The binder covers a surface of exposed loops and an adjoining strand on the minor capsid protein from Bacillaceae. All structures and outcomes here come from computation, not measurement.

Target sequence: MVISPIPKHLLPHTIQYKAYEGSSGWDGNHAPPLKIEHVRVTPVSKLKRTSNSEGEEVNHVVLVDRVNSSAFPNFKIRSEIEFNGVNREVVDVKPHYAFGNEPHHYELELR

Starting antibody Fv: VH: EVTLKESGPALVKPTQTLTLTCTFSGFTNSKSRKAGGWIRQPPGKALEWLANIGRDDKKYYNPSLKNRLTISKDTSKNQVVLTMTNMDPVDTATYYCARRNKKIFDVWGQGTMVTVSS VL: DIQMTQSPSSLSASVGDRVTITCLASEDTDYYVAWYQQKPGKAPKLLIYAFNNLESGVPSRFSGSGSGTDYTLTISSLQPEDFATYYCQQLYSTSRTFGGGTKVEIK

Predicted structure:
């Protein structure tokens, strides 16, 4: 049985993903926009605790499917995602596995 | 429309230092901020990236040529300058400057041919 | 230092043909690959950035695809003005390495 991707009709959105590169090698901290089509952006209200017990507010979640989204990069925390003209920071990258060792999809938590 | 123009000597002798200047004209995009880079191409051969400099003056060099290259910019003149020491006949090439928009070289100059010979 | 192996090094094709050019990176470039067209005596022209984004003014017959280490430039229906040399470039690492080029010639 083949792994079922998230159906495209559930992935109606397009984002611009700007990978975090750190301060050490580039103009600014972020890479050029990588356009990713066929994703899902969902507003949420969530407080996320970090390793130092400080909370971070999560305002949006983005689902990116390995098969049906137009790109599947190595997502990094502190990256930026632009959606509808608004930049938000990636505060967590959650891989979701099916039966294989590679992620079936990612859930990106944005503030 | 942004245009770039390379200037510098057409002929240098072995061991001399090459200095090339790239002048930017026609700015219409204030957000991309000026950053430039240099690429060379020996006759009949592939493109080789040399260096680039960002708006914040951070500098990046091809590791195989790092000890020979210096890149700088003069923001008052809209120029990016490349210096390459200890020139050798194998460095004979067309030298291009290009605008760096983050990781993208989107606008290129026409190039300048530099010949290294006795 | 990421090496880019471009293939083929040359090809002959006719107007109307579908042409594919491949670049293999020695390491994952995470989609940060650009493609350039260069005609004799001219500077390279950017065609595609971030693997599949067409630069403004580039005809839609050009497309890019790939992931990881494998990237492809496709010309869906070759036109007379497309006979040129094509280069890929990785822009993920600080070495910014170009491929060796692919010369597309008239058959």
């Amino acid at each position: 049985m083949v792994i079922s991707p998230i159906p495209k009709h559930l992935l109606p959105h397009t984002i611009q993903y700007k990978a975090y590169e750190g301060s050490s090698g580039w103009d600014g901290n972020h890479a050029p926009p990588l356009k990713i089509e066929h994703v899902r952006v969902t507003p949420v209200s969530k407080l996320k605790r970090t390793s130092n017990s400080e909370g971070e507010e999560v305002n949006h979640v983005v689902l990116v499917d390995r098969v049906n989204s137009s790109a599947f990069p190595n997502f990094k925390i502190r990256s930026e995602i632009e959606f509808n003209g608004v930049n938000r920071e990636v505060v967590d990258v959650k891989p979701h596995y099916a039966f294989g060792n590679e992620p079936h999809h990612y859930e990106l938590e944005l503030r | 429309e942004v245009t770039l123009k390379e200037s510098g000597p057409a002929l240098v002798k072995p061991t001399q230092t090459l200095t090339l200047t790239c002048t930017f004209s026609g700015f219409t995009n204030s957000k991309s901020r000026k950053a430039g880079g240099w690429i060379r191409q020996p006759p009949g051969k592939a493109l080789e990236w040399l260096a680039n400099i960002g708006r914040d003056d951070k500098k990046y060099y091809n590791p195989s040529l790092k000890n020979r290259l210096t890149i700088s910019k003069d923001t008052s003149k809209n120029q990016v300058v490349l210096t390459m020491t200890n020139m050798d006949p194998v460095d004979t090439a067309t030298y291009y400057c290009a605008r760096r928009n983050k990781k993208i070289f989107d606008v290129w100059g026409q190039g300048t041919m530099v010949t290294v010979s006795s | 230092d990421i090496q880019m192996t471009q293939s083929p090094s040359s090809l002959s094709a006719s107007v109307g043909d579908r042409v594919t050019i491949t670049c293999l990176a020695s390491e994952d470039t995470d989609y940060y690959v650009a493609w350039y067209q260069q005609k004799p005596g001219k500077a390279p022209k950017l065609l595609i950035y971030a693997f599949n984004n067409l630069e403004s003014g580039v005809p839609s017959r050009f497309s890019g695809s790939g992931s990881g280490t494998d990237y492809t430039l496709t010309i869906s229906s070759l036109q007379p003005e497309d006979f040129a040399t094509y280069y890929c470039q990785q822009l993920y690492s600080t070495s910014r390495t170009f491929g060796g080029g692919t010369k597309v010639e008239i058959k």

Residues are numbered sequentially along each chain. At the outset, the heavy chain lies mainly against target Glu21, Trp26, Asp27 and Pro32. The light chain shares Trp26 and Pro32 and extends over target Leu34 and the Ala71–Asn74 loop.

## Round 1

Modeling suggests that, with heavy-chain Asp56 to Lys and light-chain Asn52 to Trp, the binder gains affinity. Asn52 has no lasting contact, whereas Trp52 rests against target Lys35, Glu37 and Ser70 and hydrogen-bonds to the Lys35 backbone. Neighboring light-chain Asn53 gains bonds to the target backbone at Pro33 and Lys35. Heavy-chain position 56 stops grazing target Trp26, and heavy-chain Lys58 loses its bond to target Ser23. The new contacts point to the tryptophan, but the replacements are not separated. Both enter the running best.

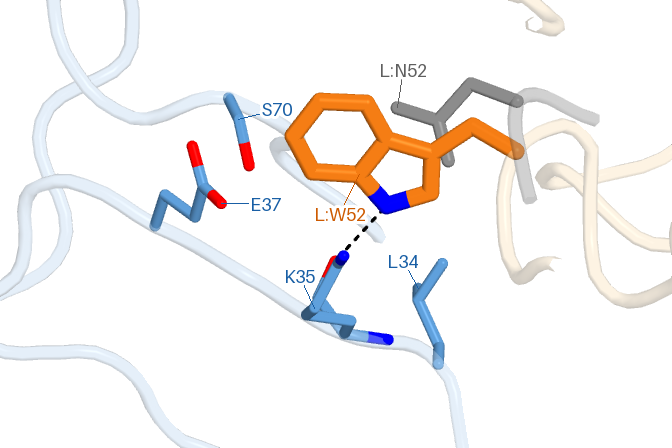
Light-chain Asn52 (gray) to Trp (orange), with target Lys35, Glu37 and Ser70 (blue). In every panel, a dashed line is a polar contact in that particular model; the description keeps to bonds found in a majority of the models.

## Round 2

Heavy-chain Arg55 to Ser produces essentially unaltered predicted binding. The arginine only brushes target Trp26, Asp27 and Gly28, and the serine brushes Asp27, so little seems to be at stake. The running best stands.

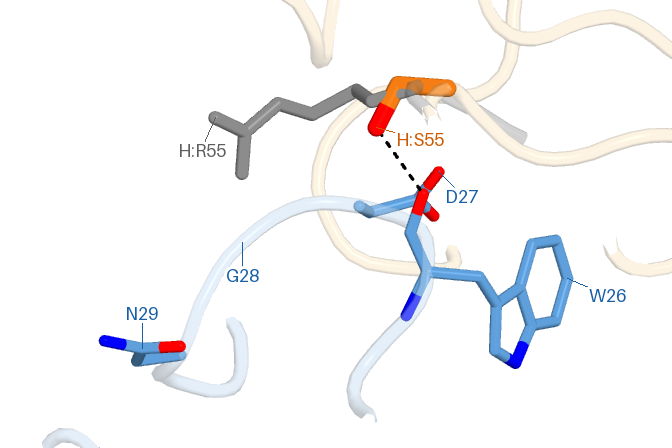
Heavy-chain Arg55 to Ser, near target Trp26, Asp27 and Gly28.

## Round 3

Taken together, heavy-chain Gly54 to Met and light-chain Trp52 to Arg are predicted to disfavor binding. Met54 adds packing against target Gly25 and Trp26. Arg52 keeps the bond to target Lys35 but trades ring packing for a salt bridge to Glu37 and a hydrogen bond to Ser70. Light-chain Ala50 and Asn53 also lose contacts. Polar pairing may be a poor substitute for the ring, although the methionine could also be responsible. Neither is kept.

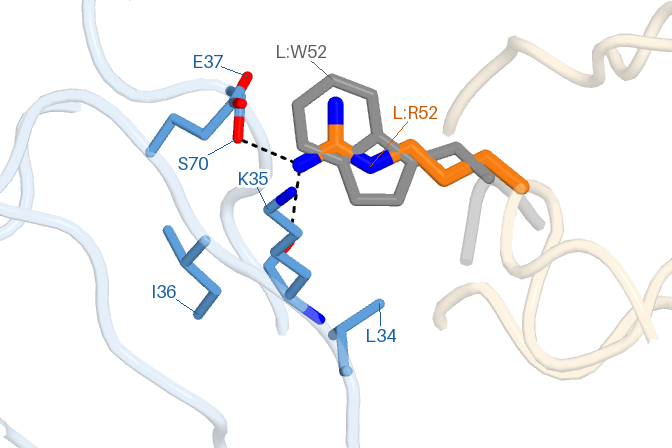
Light-chain Trp52 to Arg, beside target Lys35, Glu37 and Ser70.

## Round 4

Consider light-chain Trp52 to Val, which worsens modeled binding. Valine scarcely reaches target Lys35, and light-chain Asn53 loses its bond to that residue's backbone. A small hydrophobic group apparently cannot span this patch, and Trp52 stays.

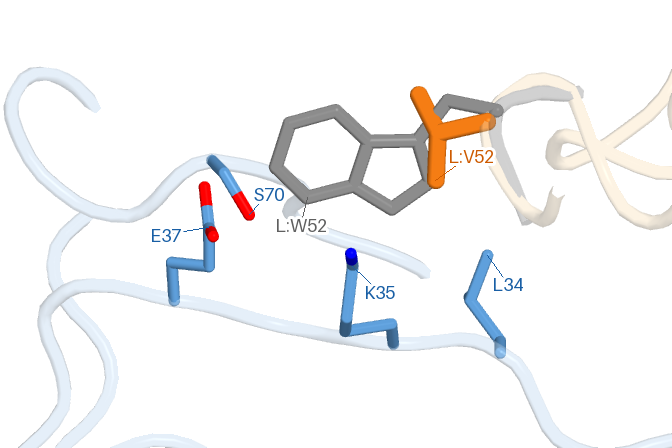
Light-chain Trp52 to Val, facing target Lys35, Glu37 and Ser70.

## Round 5

Modeling suggests that, with heavy-chain Arg55 to His, the binder roughly retains its affinity. Glancing contacts give way to a hydrogen bond with target Asp27, which may merely offset the cost of displacing water. Arg55 remains.

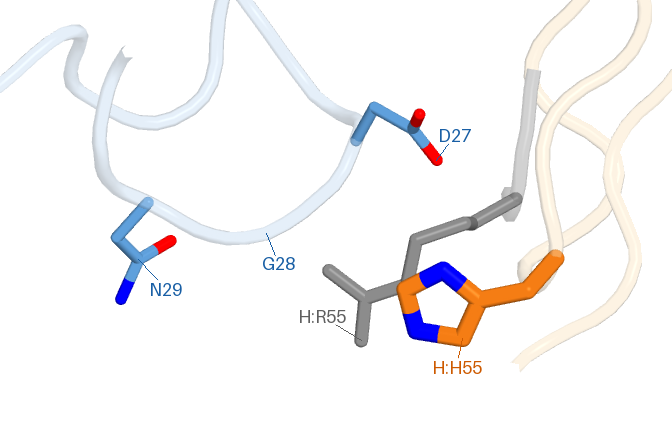
Heavy-chain Arg55 to His, near target Asp27, Gly28 and Asn29.

## Round 6

Heavy-chain Tyr60 to His with light-chain Trp52 to Asp produces far weaker predicted binding, and is dropped. The original rings lie against target Trp26 and the Lys35 patch, respectively, but the variant cannot be placed reliably. Lost packing and repulsion between Asp52 and target Glu37 are plausible causes.

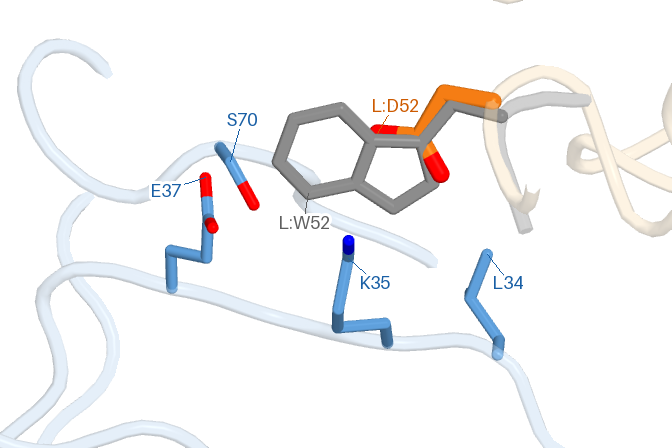
Light-chain Trp52 to Asp, with target Lys35, Glu37 and Ser70.

## Round 7

Taken on its own, heavy-chain Lys103 to His appears about neutral for computed binding. The salt bridge to target Glu21 becomes a hydrogen bond, while the ring adds packing against Trp26, Ala31 and Pro32. These effects may cancel, and the running best is unchanged.

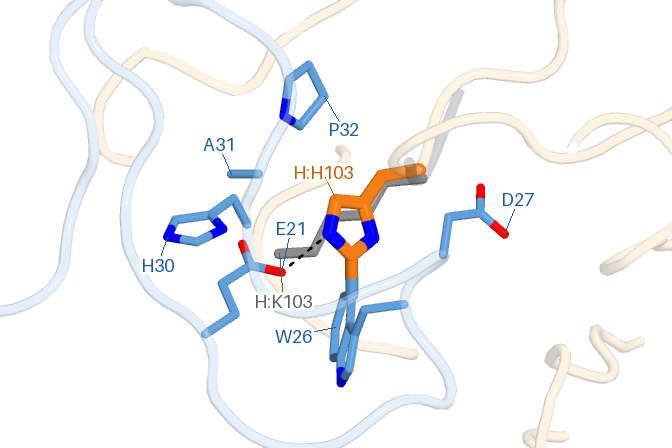
Heavy-chain Lys103 to His, among target Glu21, Trp26, Ala31 and Pro32.

## Round 8

Consider heavy-chain Arg55 to Pro with light-chain Asn53 to Leu, which greatly worsens predicted binding. No dependable complex emerges. A leucine side chain cannot hydrogen-bond to the target backbone at Pro33 and Lys35, where Asn53 attaches, and proline may distort its own loop. Both are discarded.

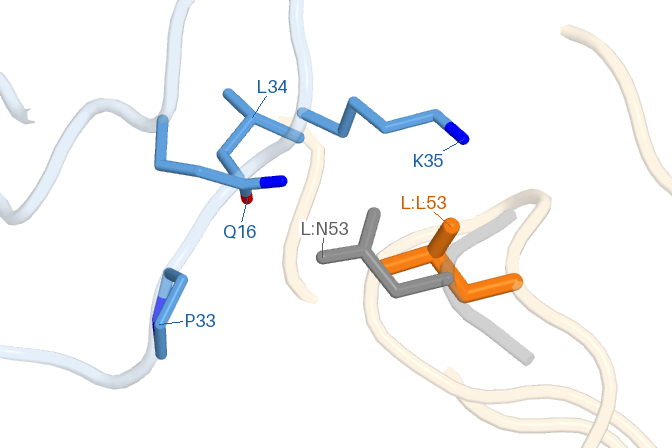
Light-chain Asn53 to Leu, with target Gln16, Pro33 and Lys35.

## Round 9

Modeling suggests that, with heavy-chain Lys103 to Ile and light-chain Tyr32 to Phe, the binder loses much of its affinity. Isoleucine cannot keep the salt bridge to target Glu21, and phenylalanine removes the hydroxyl from a ring that covers target Ala31 and Pro32. The variant's placement is too uncertain to show which matters more, and neither is retained.

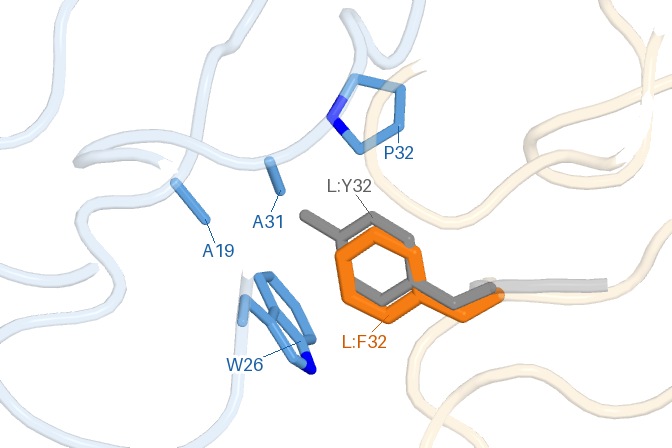
Light-chain Tyr32 to Phe, near target Ala31 and Pro32.

## Round 10

Light-chain Trp52 to Lys produces far weaker modeled binding, with no trustworthy bound arrangement. Although target Glu37 is nearby, a flexible positive side chain seems unable to stand in for the broad indole ring. The running best keeps Trp52.

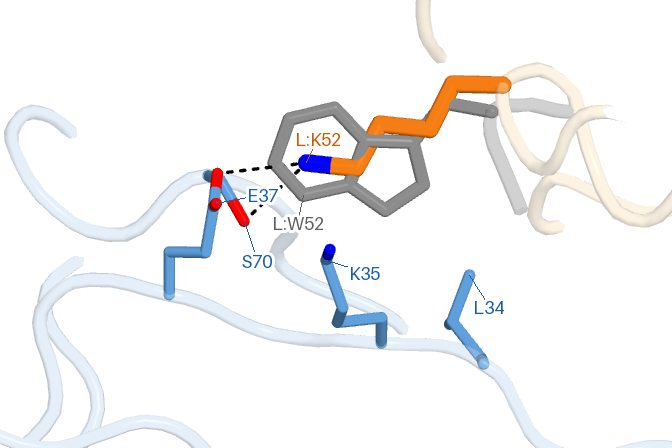
Light-chain Trp52 to Lys, with target Lys35, Glu37 and Ser70.

## Round 11

Taken together, heavy-chain Lys102 to Asn and light-chain Trp52 to Asn appear to disfavor computed binding. Asn102 only skims target Pro32, where the lysine packs, and Asn52 holds none of the tryptophan's contacts. Light-chain Asp30 also loses packing against target Asn74. Either shortening could contribute, and neither is adopted.

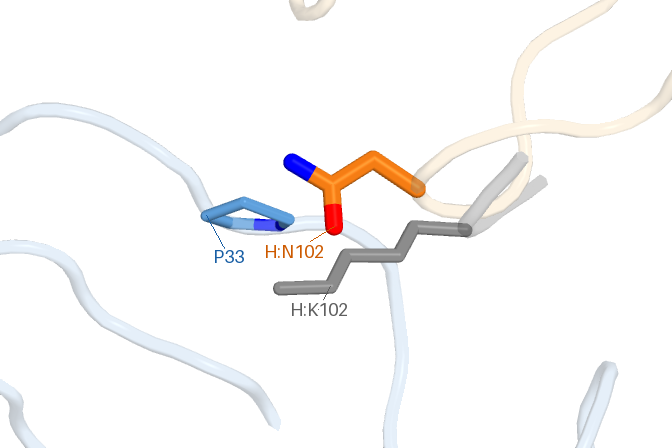
Heavy-chain Lys102 to Asn near target Pro33, with the earlier binder superposed on the new pose.

## Round 12

Consider light-chain Tyr31 to Trp, which sharply worsens predicted binding. Tyr31 nestles among target Leu34, Ala71, Phe72 and Pro73 and hydrogen-bonds to the Phe72 backbone. The variant finds no convincing position, perhaps because the larger ring neither fits nor reproduces that bond. Tyr31 stays.

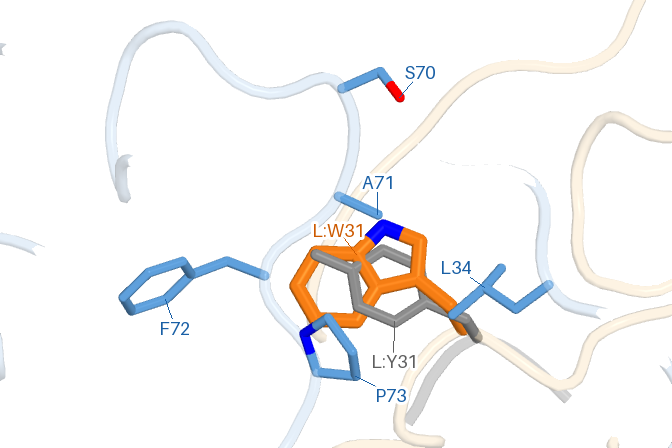
Light-chain Tyr31 to Trp, with target Leu34, Ala71, Phe72 and Pro73.

## Round 13

Modeling suggests that, with heavy-chain Lys103 to Asn, the binder gains affinity. The salt bridge to target Glu21 disappears, but the asparagine hydrogen-bonds to the backbone of Asp27 and His30 and lies against Trp26, Asp27 and Pro32. The backbone of heavy-chain Arg55 gains a bond to target Asp27, and heavy-chain Tyr60 meets target Gly25. Closer engagement of this loop seems to outweigh the lost charge pair. Asn103 joins the running best.

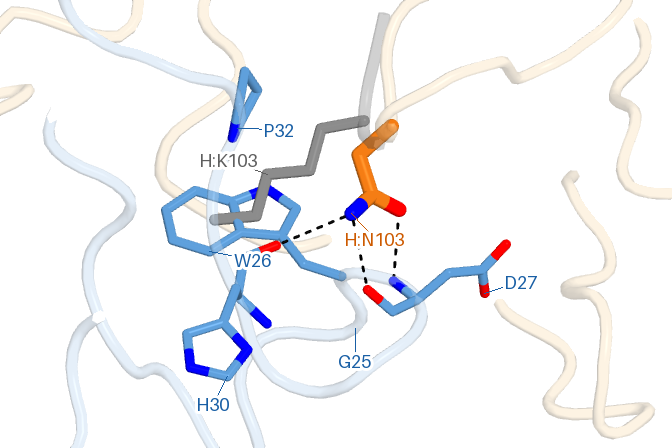
Heavy-chain Lys103 to Asn near target Trp26, Asp27, His30 and Pro32, with the earlier binder superposed on the new pose.

## Round 14

Heavy-chain Asn103 to Arg produces tighter predicted binding. Arginine gives up the bonds to the target backbone but restores the Glu21 salt bridge while still contacting Trp26 and Pro32. Heavy-chain Tyr60 gains packing against target Trp26 and Asp27 and a bond to the Asp27 backbone, while heavy-chain Arg55 loses packing there. The flat guanidinium group probably combines charge pairing and packing better than lysine does. Arg103 is carried forward.

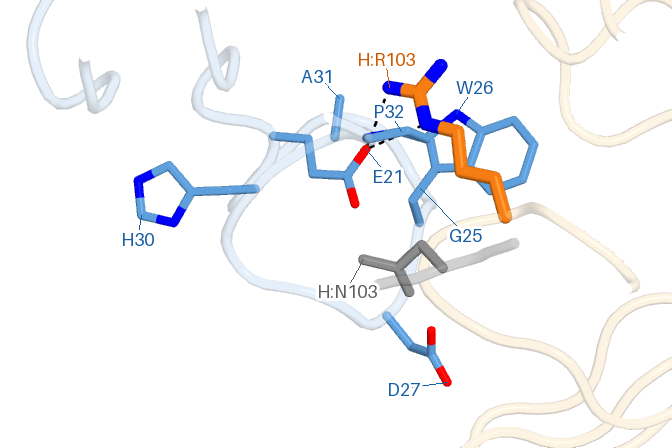
Heavy-chain Asn103 to Arg, among target Glu21, Trp26 and Pro32.

## Round 15

Taken together, heavy-chain Arg100 to Lys and light-chain Tyr31 to Met are predicted to disfavor binding strongly. Arg100 pairs with target Asp27, and Tyr31 holds the target loop around Phe72. Lysine keeps the charge with less reach, and methionine lacks both ring and hydroxyl. Without a reliable complex the cause is unresolved, and both are set aside.

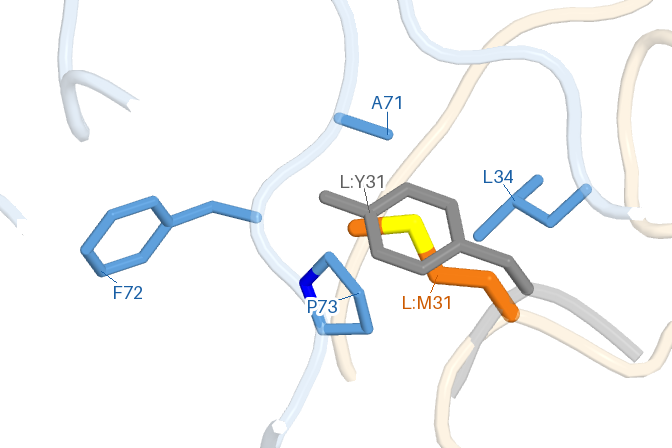
Light-chain Tyr31 to Met, with target Leu34, Ala71, Phe72 and Pro73.

## Round 16

Consider heavy-chain Arg103 to Trp with light-chain Asp30 to Ser, which greatly worsens modeled binding and leaves the binder's position uncertain. Tryptophan cannot form the salt bridge to target Glu21, and serine may fall short of target Pro73 and Asn74, which Asp30 contacts. The running best stands.

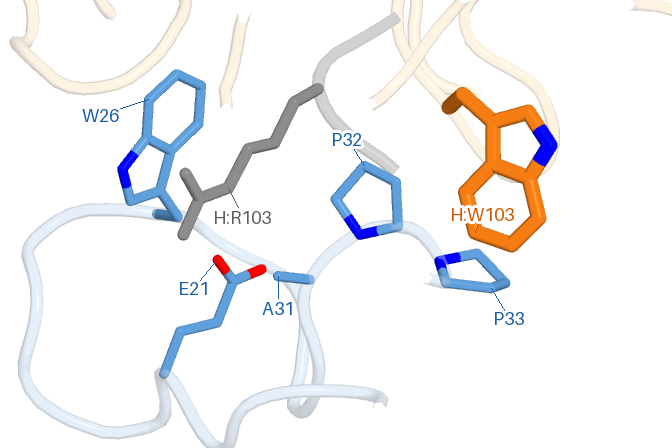
Heavy-chain Arg103 to Trp near target Glu21, Trp26 and Pro32, with the variant superposed on the earlier pose.

## Round 17

Modeling suggests that, with heavy-chain Ile104 to Val and light-chain Thr94 to Asp, affinity falls steeply. Valine loses the isoleucine's contact with target Pro32. Asp94 exchanges packing against target Gly25 and Trp26 for a hydrogen bond to Trp26. Heavy-chain Tyr60 loses its bonds to the target backbone, and new heavy-chain packing around target Trp26 and Asp27 apparently fails to compensate. Neither replacement is kept.

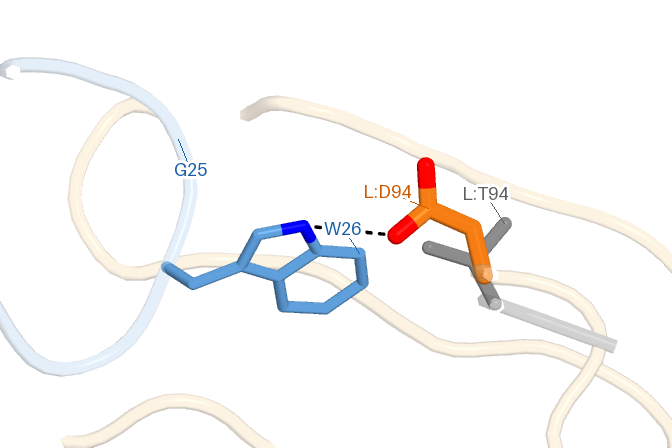
Light-chain Thr94 to Asp, beside target Gly25 and Trp26.

## The resulting design

The best design, from round 14, carries heavy-chain Asp56 to Lys, heavy-chain Lys103 to Arg and light-chain Asn52 to Trp. It is predicted to bind far better than the start, with moderate confidence in the interface.

Final sequence: VH: EVTLKESGPALVKPTQTLTLTCTFSGFTNSKSRKAGGWIRQPPGKALEWLANIGRKDKKYYNPSLKNRLTISKDTSKNQVVLTMTNMDPVDTATYYCARRNKRIFDVWGQGTMVTVSS VL: DIQMTQSPSSLSASVGDRVTITCLASEDTDYYVAWYQQKPGKAPKLLIYAFWNLESGVPSRFSGSGSGTDYTLTISSLQPEDFATYYCQQLYSTSRTFGGGTKVEIK

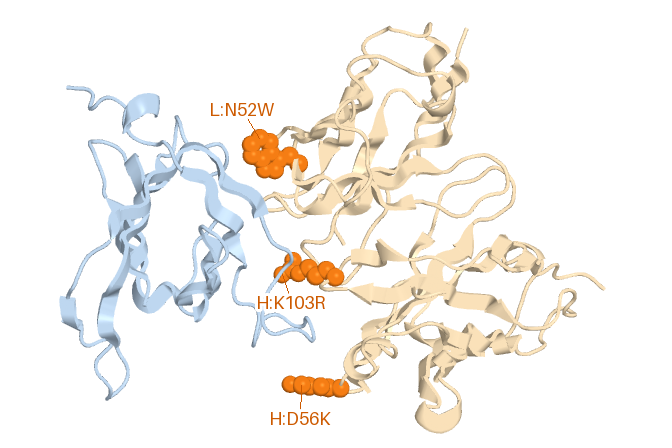
The final complex, with the target pale blue, the binder pale orange and the replaced side chains as orange spheres.

On the light chain, the predictions favor a broad aromatic ring at position 52, with Trp covering target Lys35, Glu37 and Ser70. Val and Lys each fare worse there, as do pairs containing Arg, Asp or Asn. Tyr is preferred to the bulkier Trp at position 31, against target Phe72. A hydrogen-bonding Asn53 also seems worth keeping.

On the heavy chain, they favor Arg at position 103, which pairs with target Glu21 while lying against Trp26 and Pro32. Position 55 tolerates Ser or His. Aromatic Tyr60, positive Arg100 and the long side chains of Lys102 and Ile104 appear to support the hold on target Trp26, Asp27 and Pro32, though only paired replacements test them. Overall, the predictions discourage trading established packing for charge alone.